# Substitutions at a nanobody interface with a RelE/ParE toxin

The target was a RelE/ParE family toxin from a type II toxin-antitoxin system of Pseudomonadota. The site comprised an N-terminal strand and the helical surfaces beside it.

Target sequence: MKVVVHPAAADDLNNAADFYTSQASKQLGLALITEFENAALLLAENPELSTLWRAGTRRFILRRFPFNIVYCLFPDHIFVIAVAHQRRRPGYWRRRQ

Starting nanobody (VHH): QVQLVESGGGLVQAGGSLRLACIASGRTFSKLNMAWFRQAPGKEREFVAAILKNKGLFYYGESVKGRFTISRDNAKNTVYLQMNRLKPEDTAVYFCAANTKPGFMISRVESVDFWGQGTQVTVSS

Folding the sequences together gives this model.
């Protein structure tokens, strides 16, 4: 199954990676991106692995970072609409659907 | 060292379609993240689309979402950009790009390791 990433979700990921790079190291920022990519592959193979969350979205919690992958499931692809910090209020991505 | 050679550019009427191709050589193609960028006159180079070395991961720029489709054929060492519903605003030189880093950063110009020479796409109104 394909994984398509919304431009704003890509910005979310890149901004999060920049944060860890500035606070710790380039290696930690790259680790976030690598964990996202591995999680996306897992979701591509198991699209209903995570439960429904809100407003027709699903979430997958990253293991090593306080971020959720927020996505919509379509018949032929997964659409990632946000890479959201767990402490940020949910729902700001509604217009990305 | 990687060499990237684009083809398929040209003149097309608004609403039309074009398919760009980029052939890569000099390194194992399956280990490359591939992307397209474009540069209109007087503007900075803009990310268009990426397809990561990880099978099934795709990323699109907001201005082309739903109209353009990136794909790859590892047997032919080729990445494609199918451009549908073209607009005059899509007029630009289109560049093939590649890197071997964790691939999602390829949307950043500074993270690109290899560039093609570019192919001109002109969309007439």
């Amino acid at each position: 199954m394909k994984v398509v990433v919304h431009p704003a979700a890509a910005d979310d990921l890149n901004n999060a990676a920049d944060f860890y790079t500035s606070q710790a190291s380039k290696q930690l920022g790259l680790a976030l991106i690598t964990e996202f990519e591995n999680a996306a592959l897992l979701l591509a193979e198991n699209p209903e692995l995570s439960t429904l969350w809100r407003a027709g979205t699903r979430r997958f919690i990253l293991r090593r970072f306080p971020f959720n992958i927020v996505y919509c499931l379509f018949p032929d692809h997964i659409f990632v609409i946000a890479v959201a910090h767990q402490r940020r209020r949910p729902g700001y991505w509604r217009r990305r659907q | 060292q990687v060499q990237l050679v684009e083809s398929g550019g040209g003149l097309v009427q608004a609403g039309g379609s074009l398919r760009l191709a980029c052939i890569a050589s000099g390194r194992t193609f399956s280990k490359l993240n591939m992307a397209w960028f474009r540069q209109a006159p007087g503007k900075e180079r803009e990310f268009v689309a990426a397809i990561l070395k990880n099978k099934g991961l795709f990323y699109y720029g907001e201005s082309v979402k739903g109209r353009f489709t990136i794909s790859r054929d590892n047997a032919k060492n080729t990445v494609y950009l199918q451009m549908n519903r073209l607009k005059p605003e899509d007029t630009a030189v289109y560049f093939c790009a590649a890197n071997t880093k964790p691939g999602f950063m390829i949307s950043r110009v500074e993270s690109v390791d290899f560039w093609g020479q570019g192919t001109q796409v002109t969309v007439s109104s």

Numbering is sequential along each chain, with no antibody scheme applied. The target strand held Val3, Val4 and Val5, while the helices presented Asn14 and Asp18 in one stretch and Glu37, Ala40 and Leu41 in another. The nanobody met this surface mainly with CDR2 and CDR3.

All structures and binding effects described here were computed, not measured. Each mutant was made from, and compared with, the best design up to that point, called the template. Substitutions always refer to the nanobody.

## 1. p.Phe58Tyr

By the model's reckoning, p.Phe58Tyr bound about as well as the template. In CDR2, Phe58 lay against target Lys2 and Val4 while its backbone hydrogen-bonded to that of Val3 and Val5. Tyrosine preserved all of this, and its hydroxyl brought no evident benefit. The template was kept.

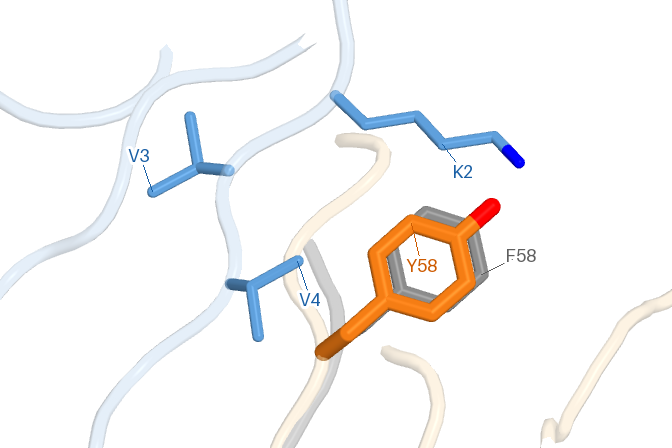
The p.Phe58Tyr site beside target Lys2, Val3 and Val4, with the old side chain gray, the new one orange and target residues blue. Each close-up shows one of several predicted models, with close polar atoms joined by dashes; the discussion ignores those that don't recur across predictions.

## 2. p.Phe58Leu

Given p.Phe58Leu, predicted binding stayed roughly level. Leucine gave up the contact with target Lys2 but retained Val4 and the backbone pairing. An aromatic ring therefore seemed dispensable here, though Phe58 stayed in the template.

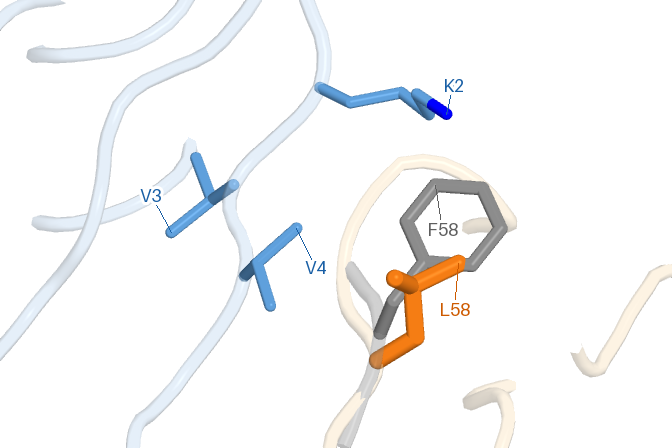
The p.Phe58Leu substitution with target Lys2, Val3 and Val4.

## 3. p.Phe58Met

With p.Phe58Met, the target was expected to be held more weakly. Methionine kept the backbone pairing and target Lys2 but lost Val4, and a new contact between binder Pro102 and target Ile33 did not compensate. Since both tolerated replacements had retained Val4, covering that hydrophobic side chain probably mattered more than reaching Lys2.

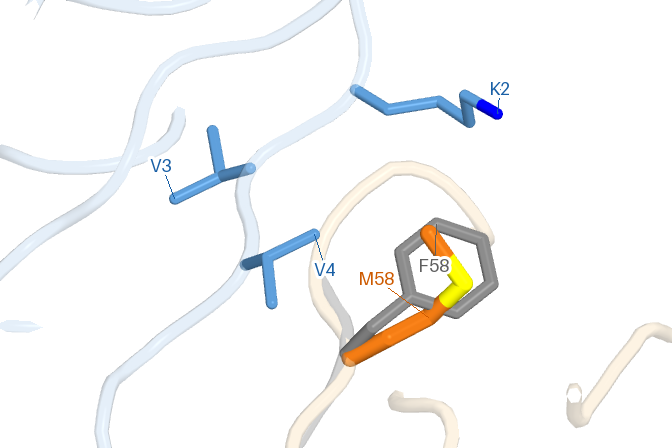
Target Lys2, Val3 and Val4 around p.Phe58Met.

## 4. p.Leu57Trp

The model rated p.Leu57Trp a far weaker binder than the template. Leu57 of CDR2 had sat between target Val3 on the strand and Glu37 on a helix. The mutant could not be placed reliably, so its contacts were unknown, but an indole was plausibly too bulky for that space.

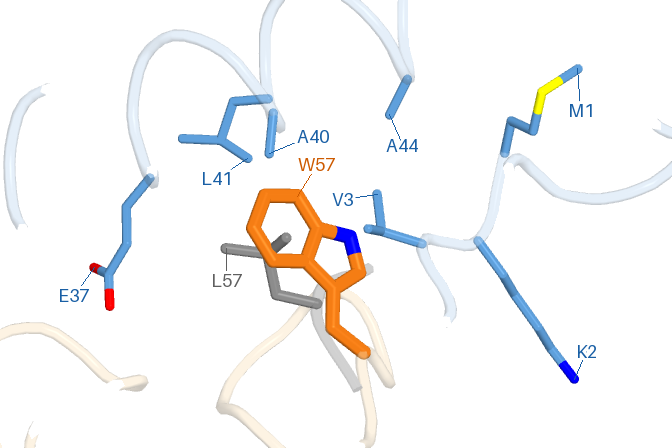
The p.Leu57Trp site with target residues including Val3, Glu37, Ala40 and Leu41.

## 5. p.Arg108Ser

Predicted binding dropped sharply with p.Arg108Ser. In CDR3, Arg108 had rested against target Asn14 and formed a salt bridge with Asp18. No trustworthy complex emerged for serine, which has neither the reach nor the charge to reproduce that arrangement.

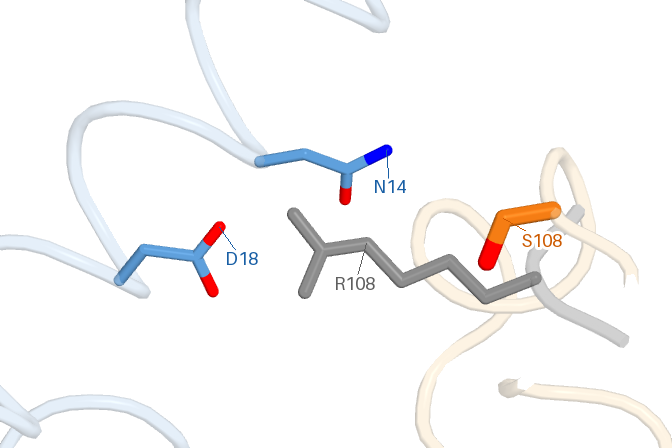
The p.Arg108Ser substitution with target Asn14 and Asp18.

## 6. p.Leu57Arg + p.Pro102Arg

With p.Leu57Arg + p.Pro102Arg, the expected hold on the target was much weaker. Leu57 had contacted target Val3 and Glu37, and Pro102 of CDR3 had contacted Leu30. Both substitutions put a long, charged side chain near hydrophobic surface, but the binding mode was uncertain and neither could be blamed individually.

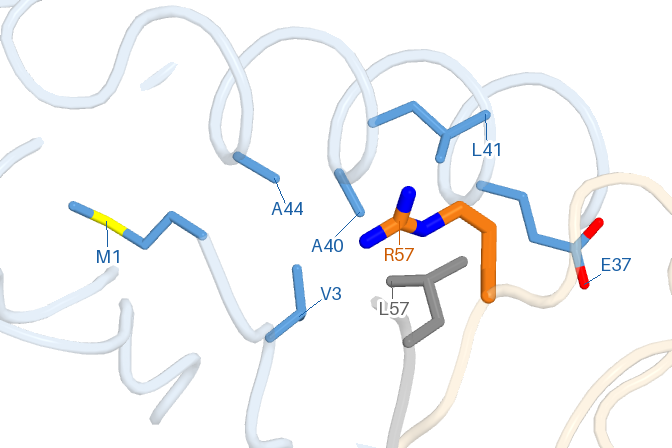
The p.Leu57Arg site with target residues including Val3, Glu37 and Leu41.

## 7. p.Phe104Arg + p.Arg108Gly

In the model, p.Phe104Arg + p.Arg108Gly was a weaker binder than the template. Phe104 of CDR3 had nestled against target Ala10, Leu13 and Phe36, with a backbone hydrogen bond to Glu37. Arg104 left those partners and took over the Asn14 contact and Asp18 salt bridge, while Gly108 made no lasting contact.

Binder Glu62 and the Met105 backbone gained hydrogen bonds to target His6 and Asn14, respectively, and Asn54 lost Leu41. The relocated salt bridge may explain why this loss was milder than with serine at 108, although the two substitutions were not separated.

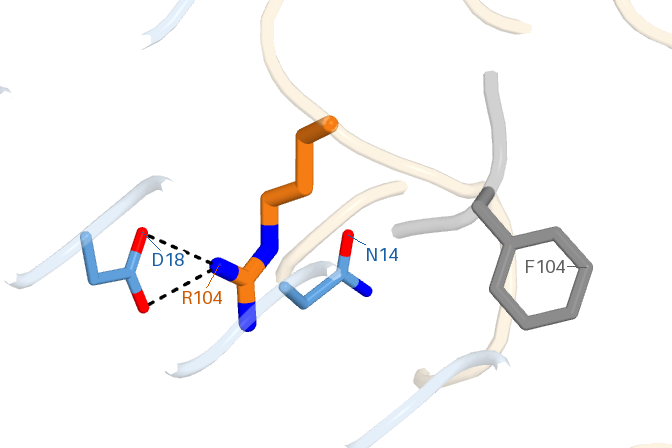
The p.Phe104Arg site with target Asn14 and Asp18, showing the old binder laid onto the new pose.

## 8. p.Leu52Tyr

Computed binding fell with p.Leu52Tyr. Leu52 of CDR2 had leaned on target Glu37, and tyrosine kept that contact while adding a hydrogen bond to it. However, binder Leu57 lost its own contact with Glu37. The larger ring may have disturbed the local fit more than the new bond could repay.

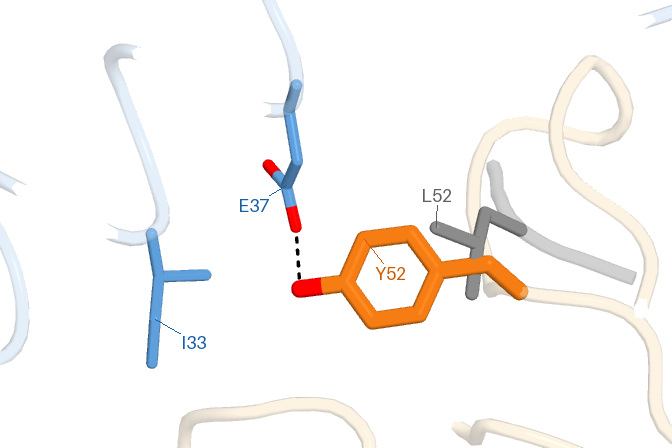
The p.Leu52Tyr substitution with target Ile33 and Glu37.

## 9. p.Arg108Tyr

Carrying p.Arg108Tyr, the nanobody was predicted to hold the target far more weakly, and the model found no dependable placement. Tyrosine is large and can donate a hydrogen bond, but cannot replace arginine's salt bridge to target Asp18. Together with the serine result, this suggested that positive charge mattered more than size.

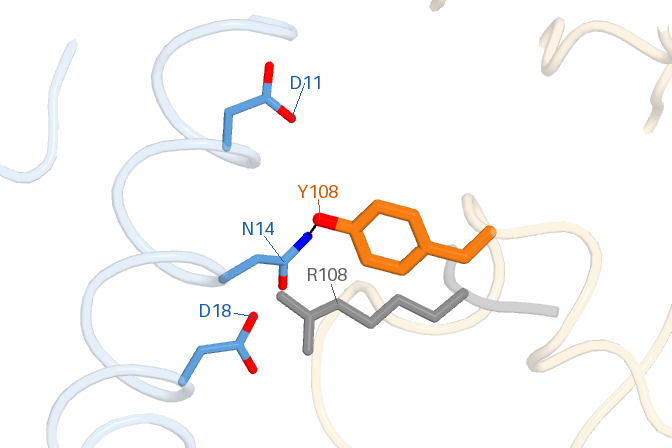
Target Asp11, Asn14 and Asp18 around p.Arg108Tyr.

## 10. p.Lys55Phe

By the model's estimate, p.Lys55Phe bound less well than the template. Lys55 of CDR2 had no persistent target contact, and phenylalanine only grazed Leu41. Binder Pro102 gained target Ile33 and the Phe104 backbone bonded to Asn14, while Leu52 lost Glu37. These mixed shifts did not clearly explain the decline.

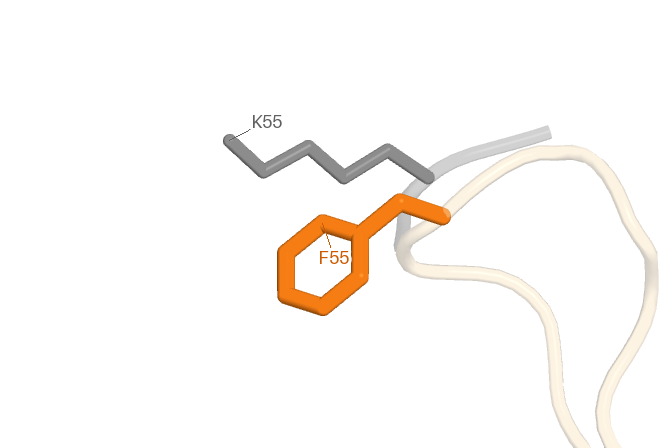
The p.Lys55Phe site, with no target residue close enough to be drawn.

## 11. p.Phe104Asp

Modelled binding fell steeply with p.Phe104Asp, leaving no credible docked arrangement. Aspartate put a short, negative side chain where a ring had met target Ala10, Leu13 and Phe36, close to the acidic Glu37. Like arginine before it, it was probably a poor match for this hydrophobic patch.

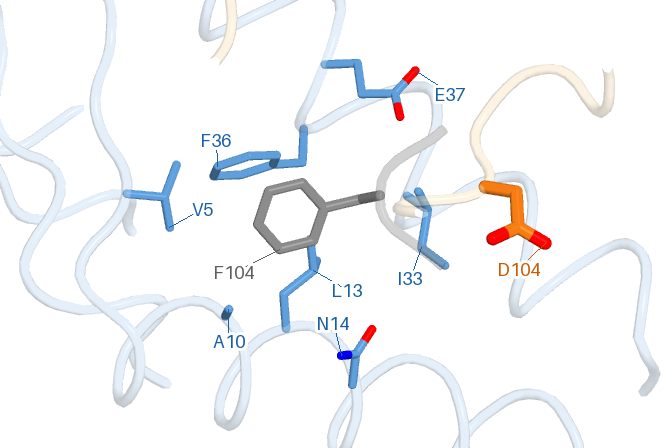
The p.Phe104Asp variant laid onto the earlier design's pose, with target residues including Ala10, Leu13, Phe36 and Glu37.

## 12. p.Met105Tyr

With p.Met105Tyr, the target was expected to be held more tightly. Met105 of CDR3 had touched target Ile33. Tyrosine instead lay against Asn14 and Asp18, hydrogen-bonding to the Asn14 backbone and to Asp18. The binder's Phe104 backbone also bonded to Asn14, while Leu52 lost Glu37.

A ring with a hydroxyl plausibly suited this polar helix face, though a shift in the loop could also have contributed. This mutant became the template.

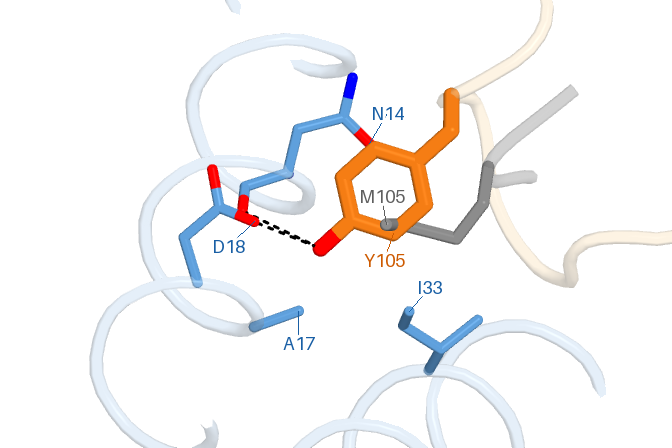
The p.Met105Tyr substitution with target Asn14, Ala17, Asp18 and Ile33.

## 13. p.Asn54Asp

The model judged p.Asn54Asp about as good a binder as the template. Asn54 of CDR2 had only brushed target Glu37 and Leu41, and aspartate made no stable contact. Binder Gly56 lost its backbone bond to Val3 and Leu57 lost Glu37, without an evident penalty. Position 54 appeared peripheral, and asparagine was retained.

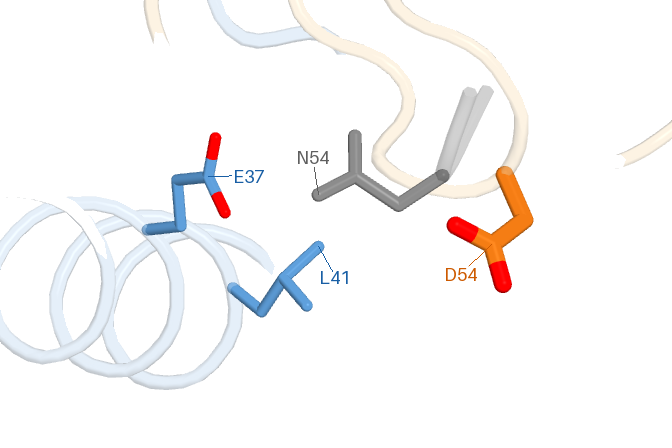
The p.Asn54Asp site with target Glu37 and Leu41.

## 14. p.Asn54Arg + p.Leu57Asp

Given p.Asn54Arg + p.Leu57Asp, predicted binding dropped heavily, and no reliable complex was obtained. Aspartate at 57 would have put a negative charge beside target Val3 and Glu37, where leucine had fitted. That was a likely liability, but an effect of arginine at the marginal position 54 could not be excluded.

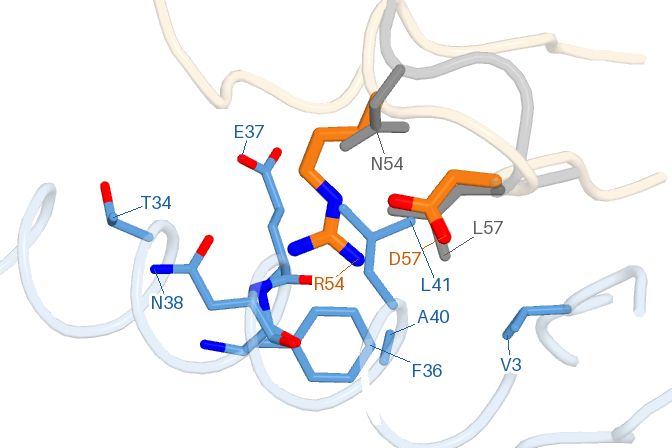
The p.Asn54Arg + p.Leu57Asp variant laid onto the earlier design's pose, with target residues including Val3, Glu37 and Leu41.

## 15. p.Phe58Gly + p.Gly103Glu

With p.Phe58Gly + p.Gly103Glu, the computed grip on the target was far weaker and the orientation unresolved. Glycine at 58 removed the side chain covering target Lys2 and Val4. In CDR3, Gly103 had hydrogen-bonded to Glu37 through its backbone, so glutamate there risked crowding and charge repulsion. Either change could have been responsible.

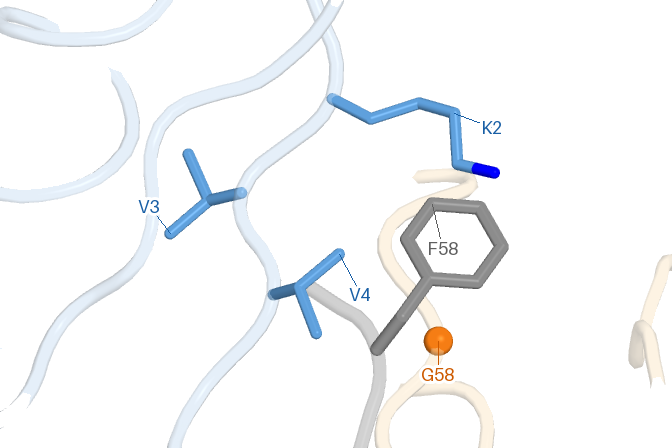
The p.Phe58Gly variant laid onto the earlier design's pose, with target Lys2, Val3 and Val4.

## 16. p.Gly56Ser + p.Tyr105Leu

By the model's reckoning, p.Gly56Ser + p.Tyr105Leu was a stronger binder than the template. Ser56 kept glycine's backbone bond to target Val3, whereas Leu105 gave up tyrosine's interactions with Asn14 and Asp18 and found no steady partner. Binder Leu52 regained Glu37 and Leu57 added Val5 and Ala40, while Pro102 lost Leu30 and Phe104 lost its bond to Asn14.

CDR2 may have seated more snugly, but neither substitution could be credited alone. Tyrosine's hydrogen bonds were evidently not essential. Both changes entered the template.

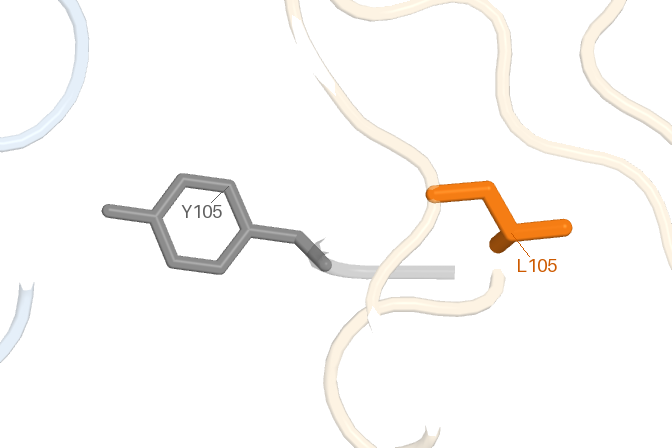
The p.Tyr105Leu site, showing the old binder laid onto the new pose, with no target residue close enough to be drawn.

## 17. p.Ser107Gly

Predicted binding rose with p.Ser107Gly. Ser107 of CDR3 had only skimmed target Asn14, and glycine made no regular contact itself. However, the backbone of neighboring Ile106 gained a hydrogen bond to Asn14. Glycine's conformational freedom may have let the loop settle against the helix. This mutant became the template.

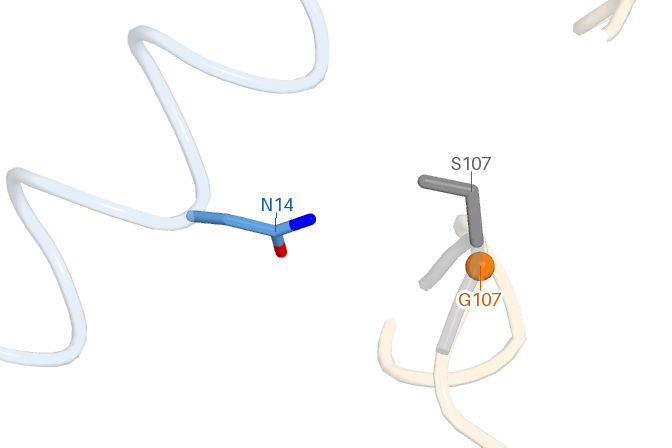
The p.Ser107Gly substitution with target Asn14.

## 18. p.Lys53Arg + p.Leu57Ile

With p.Lys53Arg + p.Leu57Ile, the target was expected to be held about equally tightly. Neither lysine nor arginine at CDR2 position 53 engaged the target consistently. Ile57 kept Glu37 and Ala40 but lost Val3, suggesting that an aliphatic residue of leucine's size was tolerated, at least in this pairing. Neither change was carried forward.

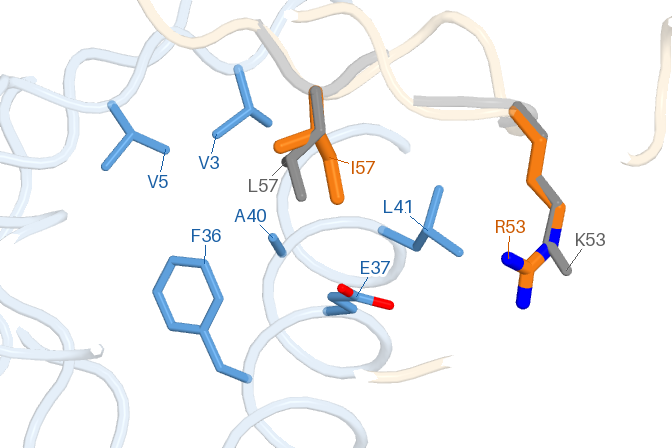
The p.Leu57Ile + p.Lys53Arg mutant with target residues including Val3, Glu37 and Ala40.

## 19. p.Leu57Phe

The model rated p.Leu57Phe a much weaker binder than the template. Phenylalanine kept leucine's contacts with target Val3, Glu37 and Ala40 and even reached Leu41, yet binder Phe58 and Tyr60 both lost Val4. The ring probably displaced the neighboring segment from the target strand, consistent with the size limit suggested by tryptophan.

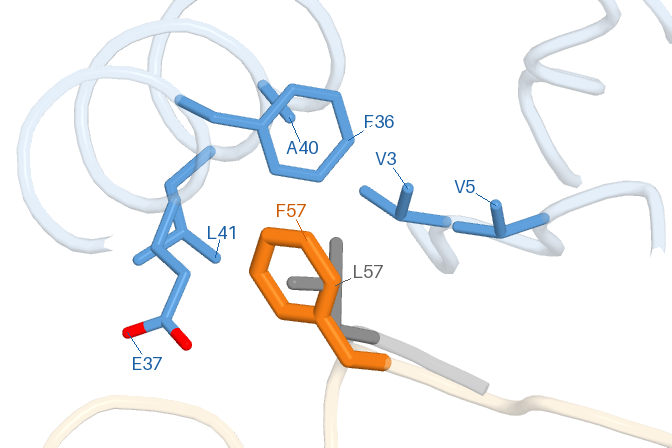
The p.Leu57Phe site with target residues including Val3, Glu37, Ala40 and Leu41.

## The final design and what the target favored

The best design was mutant 17, carrying p.Gly56Ser + p.Met105Leu + p.Ser107Gly relative to the start. It was predicted to bind far better than the starting nanobody, with a confidently modelled interface.

Final sequence: QVQLVESGGGLVQAGGSLRLACIASGRTFSKLNMAWFRQAPGKEREFVAAILKNKSLFYYGESVKGRFTISRDNAKNTVYLQMNRLKPEDTAVYFCAANTKPGFLIGRVESVDFWGQGTQVTVSS

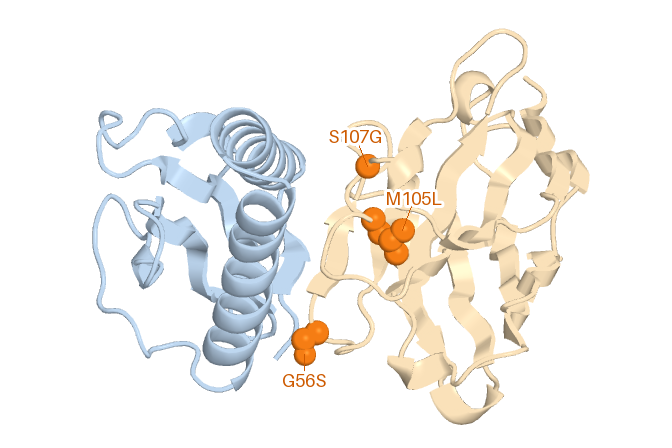
The whole final complex, with the target pale blue, the binder pale orange and side chains that differ from the start shown as orange spheres.

The predictions favored a CDR2 paired with the target strand, through backbone bonds from Ser56 to Val3 and from Phe58 to Val3 and Val5. Position 57 suited a medium aliphatic side chain, leucine or probably isoleucine, beside target Glu37 and Ala40. Position 58 suited one that covered Val4, as phenylalanine, tyrosine and leucine did. Around this core, binder Leu52 met Glu37, Tyr59 met Val5 and Ala10, and framework residues Tyr60, Glu62 and Lys65 extended the interface across Val4, His6 and Pro7.

In CDR3, the predictions favored arginine at 108 opposite target Asp18, and glycine at 107, which accompanied the Ile106 backbone bond to Asn14. Position 105 needed no direct contact. Phenylalanine remained the safest choice at 104, although residues 102 to 104 were no longer among the final interface contacts.

The predictions argued against aromatic residues at 52, 55 and especially 57, methionine at 58, aspartate at 104, and removing the positive charge facing Asp18. Charged residues at 57 also looked risky, though they were tested only in pairs. Extra contacts were not favored when they came at the expense of the fit along the target strand.